Target, bacterial small ribosomal subunit protein bS20: MANTRSAAKRARQTVKRSLRNRSAVTRLRTMQRQVRSAATPSGDQIRAVISAIDKAAKRGVIHLNAANRRKARLNKALATL

Starting antibody Fv, heavy and light variable domains: VH: EVQLQQSGPELVKPGASVKMSCKASGYTFTRHFMHWVKQKPGQGLEWIGYIAPRKGIIKYNEKFKGKATLTSDKSSSTAYMELSSLTSEDSAVYYCARNDYFDYWGQGTLVTVSA VL: DIVMTQSPATLSVTPGDRVSLSCRASQSIDDYLHWYRQKSHESPRLLIKYADELESGIPSRFSGSGSGSDFTLSINSVEPEDVGVYYCQNSDYDPYTFGSGTKLEIK

Predicted starting complex, target first:
């Protein structure tokens, strides 16, 4: 018989991980939109978003390819600074 | 009031070159991309390229490399586009537009290439 | 190159109608999609940036939705001044590309 306590633990951990991932994705999206919407974004602000993207990719919250594309867009924005 | 004021219409012969201007006012010229867009009469829009004036970074649509040359003058807040070796296919209205989402457009410069 | 496909090519409507204009990208462009209207003999005008962000000064009857490759511009009550050609534009991939346009007419 499968261990129902182990199955319950896995279910709780899956829910907890999913909530953390959705929150992190939402935070990243907000940070990127703030840079895109800013009349005069600062280089420090852009670099902070790049750092947050790198951190999210290292933690597996977003895929490496998605992280690289998001950073490429932000690096382009640095051309105006 | 952000404004992009473009130079007047050009009537030119095949094989010649033309240089048009886009003078920006009402914002900090060097903090925004300036793009150029072609529209042939009765047709859609085609992206030519951009310049980032602060550092002089330029990107061209491959279709326009060798045809279009983008420059800018920070002191006059003016972007320029030169079209070379003109043919009838270059007859169009050419727009300048600010940012990647083109929030402001110039009024357009009509180029007519006629023998 | 990203191909932007707009449909319908022409849309004839009565004032007050709710209309939707379709724009599809040949591959995902996330939300890097912008909508413009060009009235006869005028420069294009930005309506919606980044798929769903209404530009300042644009009437609230305009809205945008979508992400990835499937996008919609909606006008919840068309007015006569809305006549023109509507273009969508990709700004995610080089070259930046436009759809062929949807012409909006009043019956």

The site is a mostly helical, positively charged surface comprising R29, Q32, R33, R36, R69, R73, K76, A79 and T80, plus L81 at the chain's nonhelical end. Target residues have no prefix, while antibody residues carry H: (heavy) or L: (light) and are numbered sequentially along each chain. All structures and binding effects here are computed, not measured. Each trial mutates the reference, meaning the best design so far, initially the starting Fv.

## Trial 1

In CDR-H2, H:A52 rests against A79, and H:R54 touches L81 and hydrogen bonds to its backbone. How does the H:A52M, H:R54F variant stack up against the reference?

Predicted binding is roughly level, so the reference stays. Methionine reaches T80 instead of A79, and phenylalanine lies against L81 without the hydrogen bond. H:R31 also leaves T40. This edge seems able to trade polar contact for nonpolar contact at little cost.

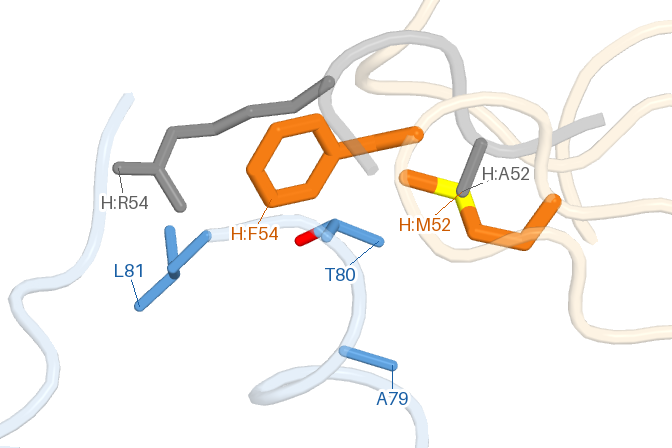
H:R54F and H:A52M beside A79, T80 and L81, with old side chains gray, new ones orange and target residues blue. Dashes in these pictures mark polar contacts in a single prediction; only those that persist from model to model count as bonds in the text.

## Trial 2

H:F33 in CDR-H1 contacts K76, A79 and T80, while H:Y101 in CDR-H3 only grazes R36. Are H:F33W and H:Y101D likely to hurt the interaction?

No, it probably stays the same, and neither is kept. Tryptophan touches K76, A77 and L81 and hydrogen bonds to T80, while the aspartate finds no steady partner. CDR-H2 contacts shift toward T80, suggesting that the larger ring rearranges the patch without improving it.

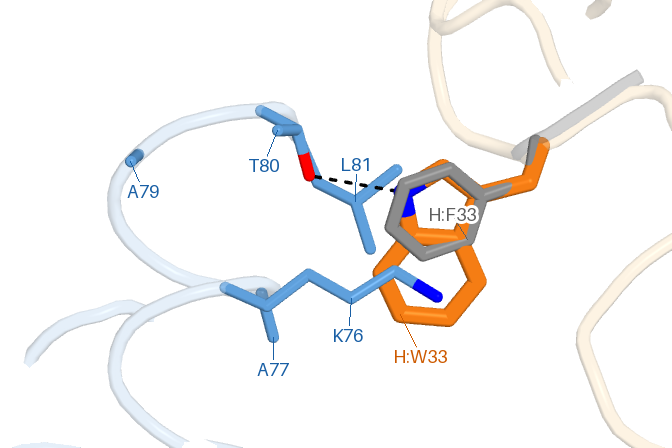
H:F33W with K76, A77, A79, T80 and L81.

## Trial 3

H:D100 in CDR-H3 forms a salt bridge with K76, and L:Y32 in CDR-L1 lies against R73. Assume H:D100S and L:Y32M are introduced. Is binding predicted to drop?

Yes, steeply, and both are discarded. The complex is too uncertain to read contacts from. Serine cannot balance lysine's charge, and methionine offers arginine no flat ring, so either could be responsible.

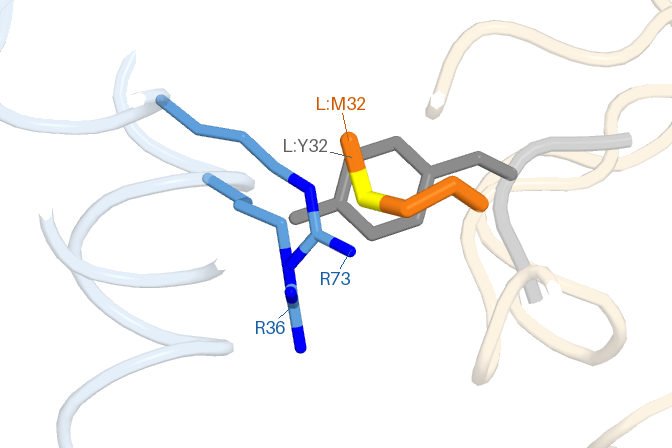
L:Y32M with R36 and R73.

## Trial 4

H:A52 touches A79, and L:D92 in CDR-L3 pairs with R69 and R73. Would the H:A52F, L:D92E variant be preferred for engaging the target?

No, neither design is predicted to bind better, so the reference stands. Glutamate keeps both salt bridges and also lies along R69. Phenylalanine moves to T80, and neighboring contacts shuffle, with H:R54 no longer nestling against L81. The mutations may each be neutral, or they may offset one another.

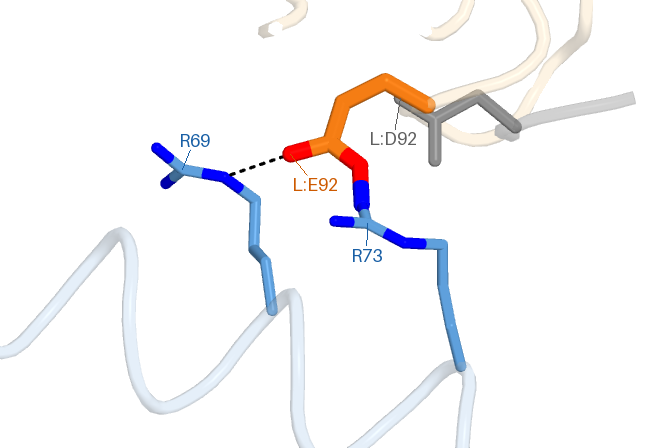
L:D92E with R69 and R73.

## Trial 5

H:R31 in CDR-H1 touches T40, and L:Y93 in CDR-L3 both rests on R69 and hydrogen bonds to it. What is the net effect of H:R31H with L:Y93E?

A predicted loss, so neither is adopted. No reliable arrangement emerges. The T40 contact has already disappeared without penalty in earlier variants, which casts more suspicion on losing the tyrosine, though this pair cannot settle it.

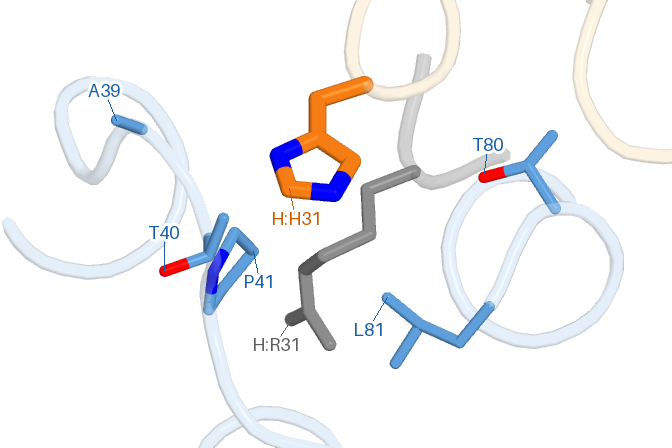
H:R31H with A39, T40, P41, T80 and L81.

## Trial 6

H:R31 meets T40, and H:F33 spans K76, A79 and T80. How does the H:R31E, H:F33A variant compare with the reference?

It falls behind in predicted binding and is dropped. Its placement on the target is unresolved. Alanine is probably too small to fill the space beside K76 and T80, although the charge reversal at H:31 may contribute.

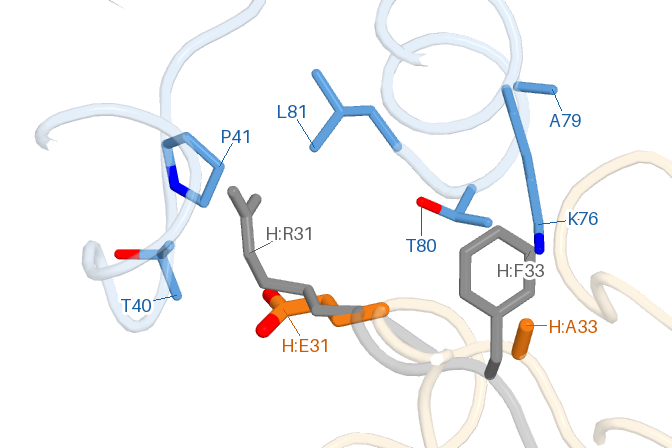
H:R31E and H:F33A with T40, P41, K76, A79, T80 and L81.

## Trial 7

L:Y50 in CDR-L2 lies against R36, and L:Y96 in CDR-L3 hydrogen bonds to K76. Would L:Y50E and L:Y96F be expected to harm the interaction?

Yes, they likely hurt it badly, and the reference remains. The model finds no dependable binding mode. Glutamate complements arginine's charge but lacks a broad face to support it, while phenylalanine lacks the hydroxyl that meets K76. Either loss could matter.

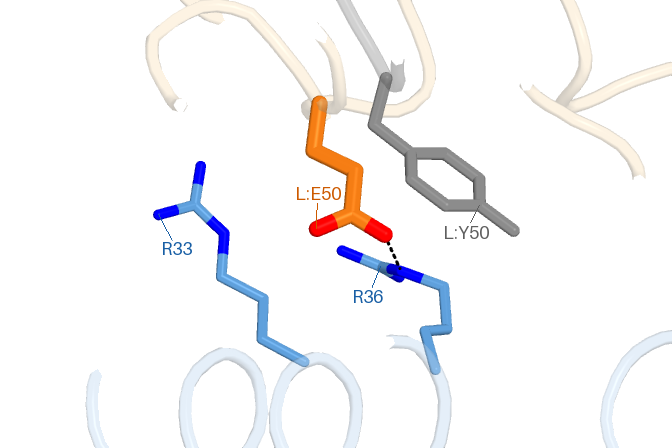
L:Y50E with R33 and R36.

## Trial 8

H:T30 in CDR-H1 brushes T80, and L:Y50 supports R36. Suppose H:T30S and L:Y50F are made. Is binding predicted to fall?

No, it is predicted to stay level, and the reference is unchanged. Serine still brushes T80, and phenylalanine still supports R36. The hydroxyl at L:50 appears dispensable as long as the ring remains.

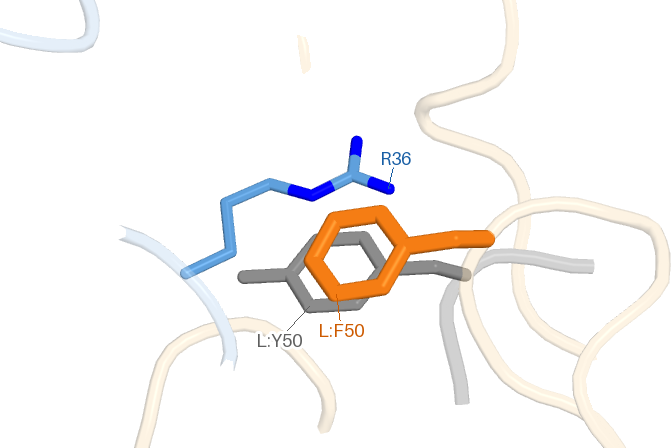
L:Y50F with R36.

## Trial 9

H:F33 contacts K76, A79 and T80, whereas L:S91 in CDR-L3 has no steady partner. Would the H:F33L, L:S91N variant be preferred over the reference?

Yes, it is predicted to bind better and becomes the reference. Leucine retains K76 and T80, and asparagine hydrogen bonds to R73, with a backbone hydrogen bond as well. H:D100 now also presses against K76 and L:D30 pairs with R29, while H:R31 slips from T40. Better engagement of R73 is a plausible cause, but leucine's fit may share the credit.

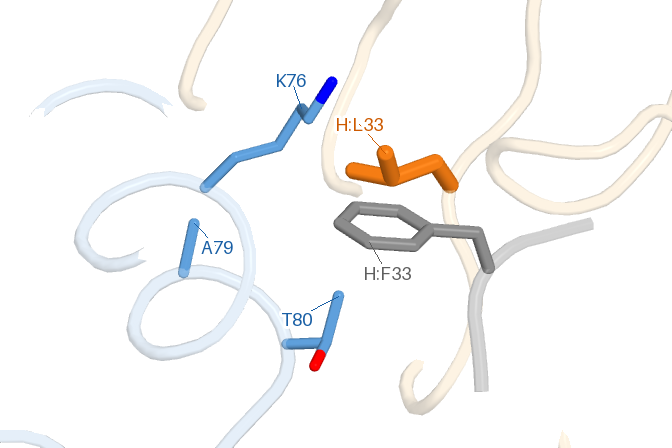
H:F33L with K76, A79 and T80.

## Trial 10

In the new reference, L:Y50 lies against R36 and L:Y93 against R69. What is the net effect of L:Y50E with L:Y93E?

A large predicted loss, so both tyrosines stay. No trustworthy complex forms in the model. Each mutation has now failed in two pairings, suggesting that negative charge cannot simply replace a ring beside these arginines, although neither has been tried alone.

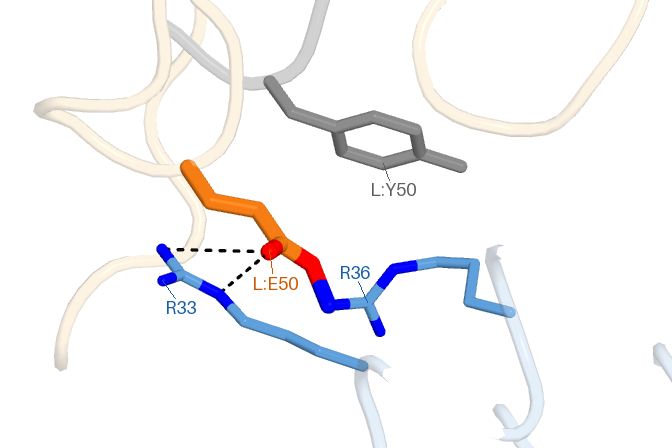
L:Y50E with R33 and R36.

## Trial 11

H:D100 now bridges to both R73 and K76, and L:Y32 rests on R73. How does the H:D100Y, L:Y32H variant measure up?

It is predicted to be far behind and is set aside. Its contacts cannot be assigned with confidence. Tyrosine removes the acid between two positive side chains and adds bulk, while histidine offers R73 a smaller ring. As in trial 3, the positions change together, so the blame cannot be divided.

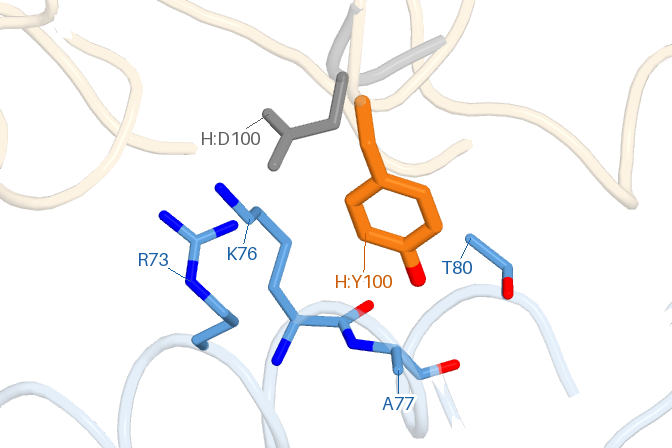
H:D100Y, laid onto the reference's pose, with R73, K76, A77 and T80.

## Trial 12

L:Y50 and L:Y93 contact R36 and R69, respectively. Is the interaction likely to suffer from L:Y50L and L:Y93K?

Yes, it likely suffers severely, and neither is retained. Again the binding geometry is uncertain. Leucine is nonpolar but not flat, and lysine brings positive charge toward R69. Since L:Y50F is tolerated, the results fit a need for an aromatic face at L:50, though lysine alone could explain this loss.

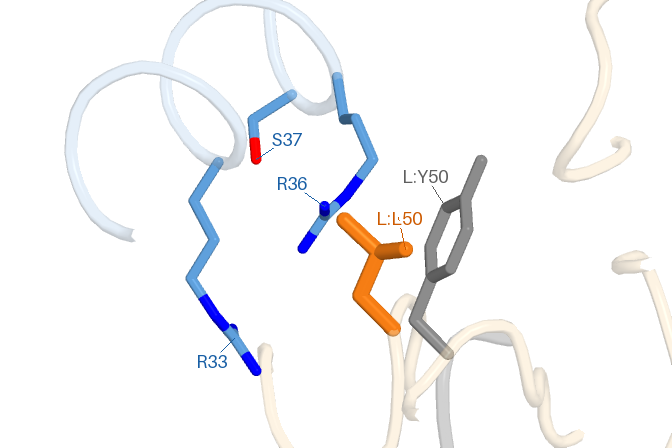
L:Y50L with R33, R36 and S37.

## Trial 13

H:K55 in CDR-H2 grazes L81, and L:E53 in CDR-L2 forms a salt bridge with R36. If H:K55L and L:E53W are introduced, is binding predicted to drop?

Yes, it is predicted to drop, and the reference holds. Leucine only skims A79, while tryptophan covers R36 and S37 but cannot form the salt bridge. H:I57 loses A79, and L:D30 loses R29. With a ring already supplied by L:Y50, R36 probably benefits more from an acid at L:53.

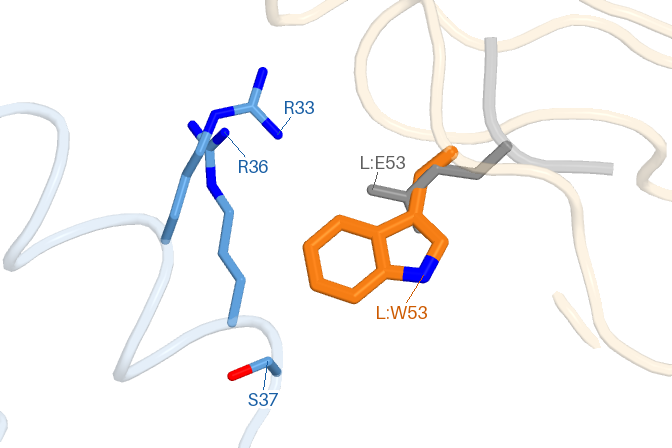
L:E53W with R33, R36 and S37.

## Trial 14

H:L33 touches K76 and T80, and L:Y32 touches R73. Would the H:L33I, L:Y32W variant be the better choice for engaging the target?

No, the reference is predicted to bind better and is kept. Isoleucine retains K76 but loses T80, while tryptophan reaches R36 as well as R73. Branching near the backbone may fit poorly at H:33, or the larger ring may crowd the arginines. An added contact does not guarantee a gain.

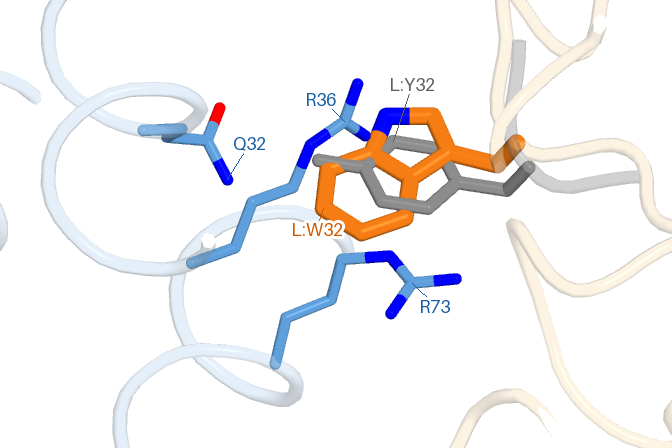
L:Y32W with Q32, R36 and R73.

## Trial 15

H:R31 now only grazes T40 and T80, and L:D52 in CDR-L2 has no steady target contact. What net effect do H:R31S and L:D52T have?

A predicted gain, and this variant becomes the reference. Serine just brushes T80, and threonine has no lasting contact. Elsewhere, H:R54 gains a hydrogen bond to the T80 backbone and L:D30 pairs with R33. The mutated residues' own contacts do not explain the gain. Shedding a positive charge near this basic target might help, but the failed variants of trials 5 and 6 also do that, alongside other changes.

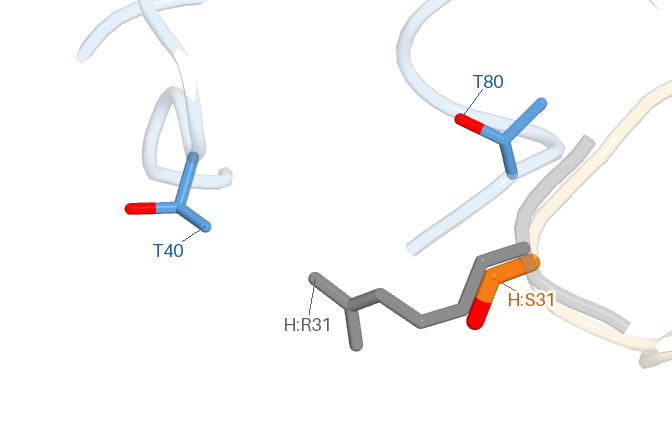
H:R31S with T40 and T80.

## Trial 16

H:K55 lightly touches L81, and L:N91 hydrogen bonds to R73. Where does the H:K55V, L:N91E variant stand against the reference?

Roughly level in predicted binding, so it is not carried forward. Glutamate forms a salt bridge with R73 and preserves the backbone hydrogen bond. Valine meets A79, but H:A52 and H:I57 lose it, and H:R54 loses its bond to T80. These losses may cancel a gain, or R73 may already have enough acidic partners.

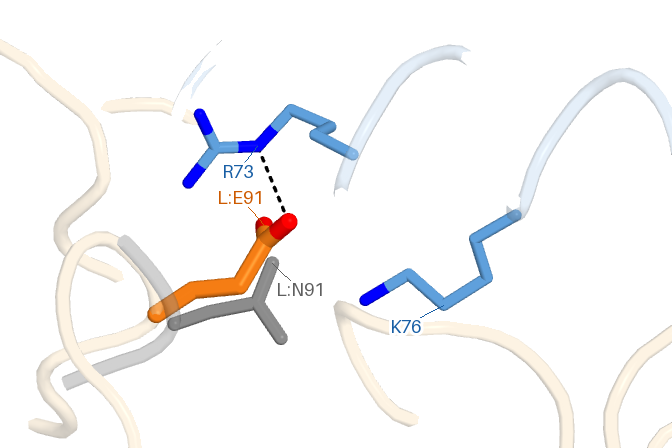
L:N91E with R73 and K76.

## Trial 17

H:Y50 in CDR-H2 rests on K76, and H:D100 pairs with R73 and K76. Are H:Y50R and H:D100R likely to weaken the interaction?

Yes, the predicted damage is large, and both are rejected. H:R50 still touches K76 but puts like charges close together. H:R100 turns to R36, touching it and hydrogen bonding to its backbone. L:D94 picks up K76 and L:D30 switches from R29 and R33 to R73, while H:L33 loses K76. Repulsion and the missing H:D100 salt bridges probably outweigh the replacement contacts.

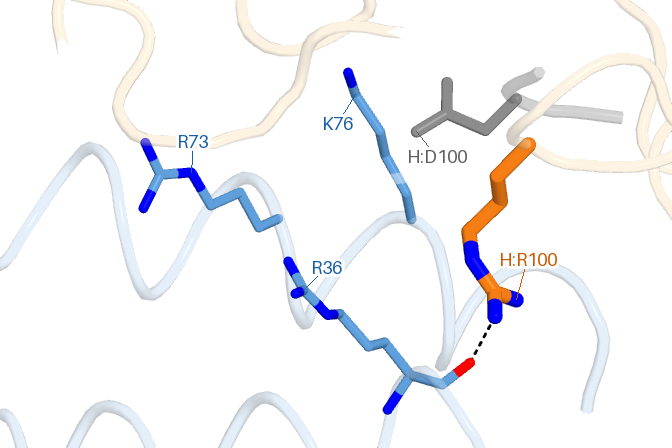
H:D100R with R36, R73 and K76.

## Trial 18

L:I29 in CDR-L1 has no steady target contact, and L:D92 now pairs only with R69. Assume L:I29L and L:D92E are introduced. Is binding predicted to drop?

No, it is predicted to rise, and both are kept. Glutamate lies along R69 and bridges to both R69 and R73, while L:Y93 regains its hydrogen bond to R69. Leucine makes no steady contact. The longer acid plausibly restores reach to R73, whereas in trial 4, a tie, aspartate already reaches both arginines. An indirect effect of L:I29L remains possible.

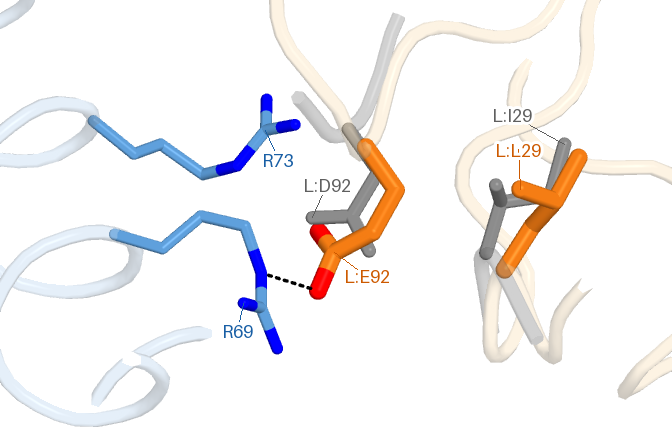
L:D92E and L:I29L with R69 and R73.

## What the target wants

The best design overall comes from trial 18 and carries H:R31S, H:F33L, L:I29L, L:D52T, L:S91N and L:D92E. It is predicted to bind far better than the start, with a confidently modelled interface.

Final design: VH: EVQLQQSGPELVKPGASVKMSCKASGYTFTSHLMHWVKQKPGQGLEWIGYIAPRKGIIKYNEKFKGKATLTSDKSSSTAYMELSSLTSEDSAVYYCARNDYFDYWGQGTLVTVSA VL: DIVMTQSPATLSVTPGDRVSLSCRASQSLDDYLHWYRQKSHESPRLLIKYATELESGIPSRFSGSGSGSDFTLSINSVEPEDVGVYYCQNNEYDPYTFGSGTKLEIK

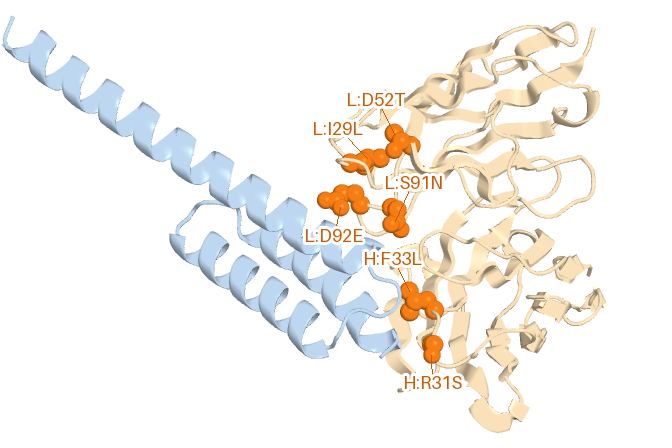
The whole final complex, with the target pale blue, the binder pale orange and side chains that differ from the start as orange spheres.

The predictions favor surrounding the target's basic side chains with both acids and aromatic rings. Among the acids, H:D100 serves R73 and K76, L:E92 serves R69 and R73, and L:E53 serves R36. L:D30 and L:D31 cover R29, R33 and R36, though neither is tested by mutation. Among the rings, L:Y32 meets R36 and R73, L:Y50 meets R36, L:Y93 meets R69 and H:Y50 meets K76. Phenylalanine appears adequate at L:50. Polar groups complete the network, with asparagine or glutamate at L:91 engaging R73 and L:Y96 hydrogen bonding to K76.

Toward the target's C-terminus, the predictions favor a hydrophobic side chain at H:33 that reaches K76 and T80, such as leucine, and accept a small serine at H:31. Positions H:52 and H:54 tolerate larger or more nonpolar residues without evident gain.

They disfavor positive charge near K76 or R69, removing the acids at H:100 or L:53, and replacing the contacting rings with nonaromatic residues, even acidic ones. Because every trial changes two residues, these preferences for individual positions remain inferences.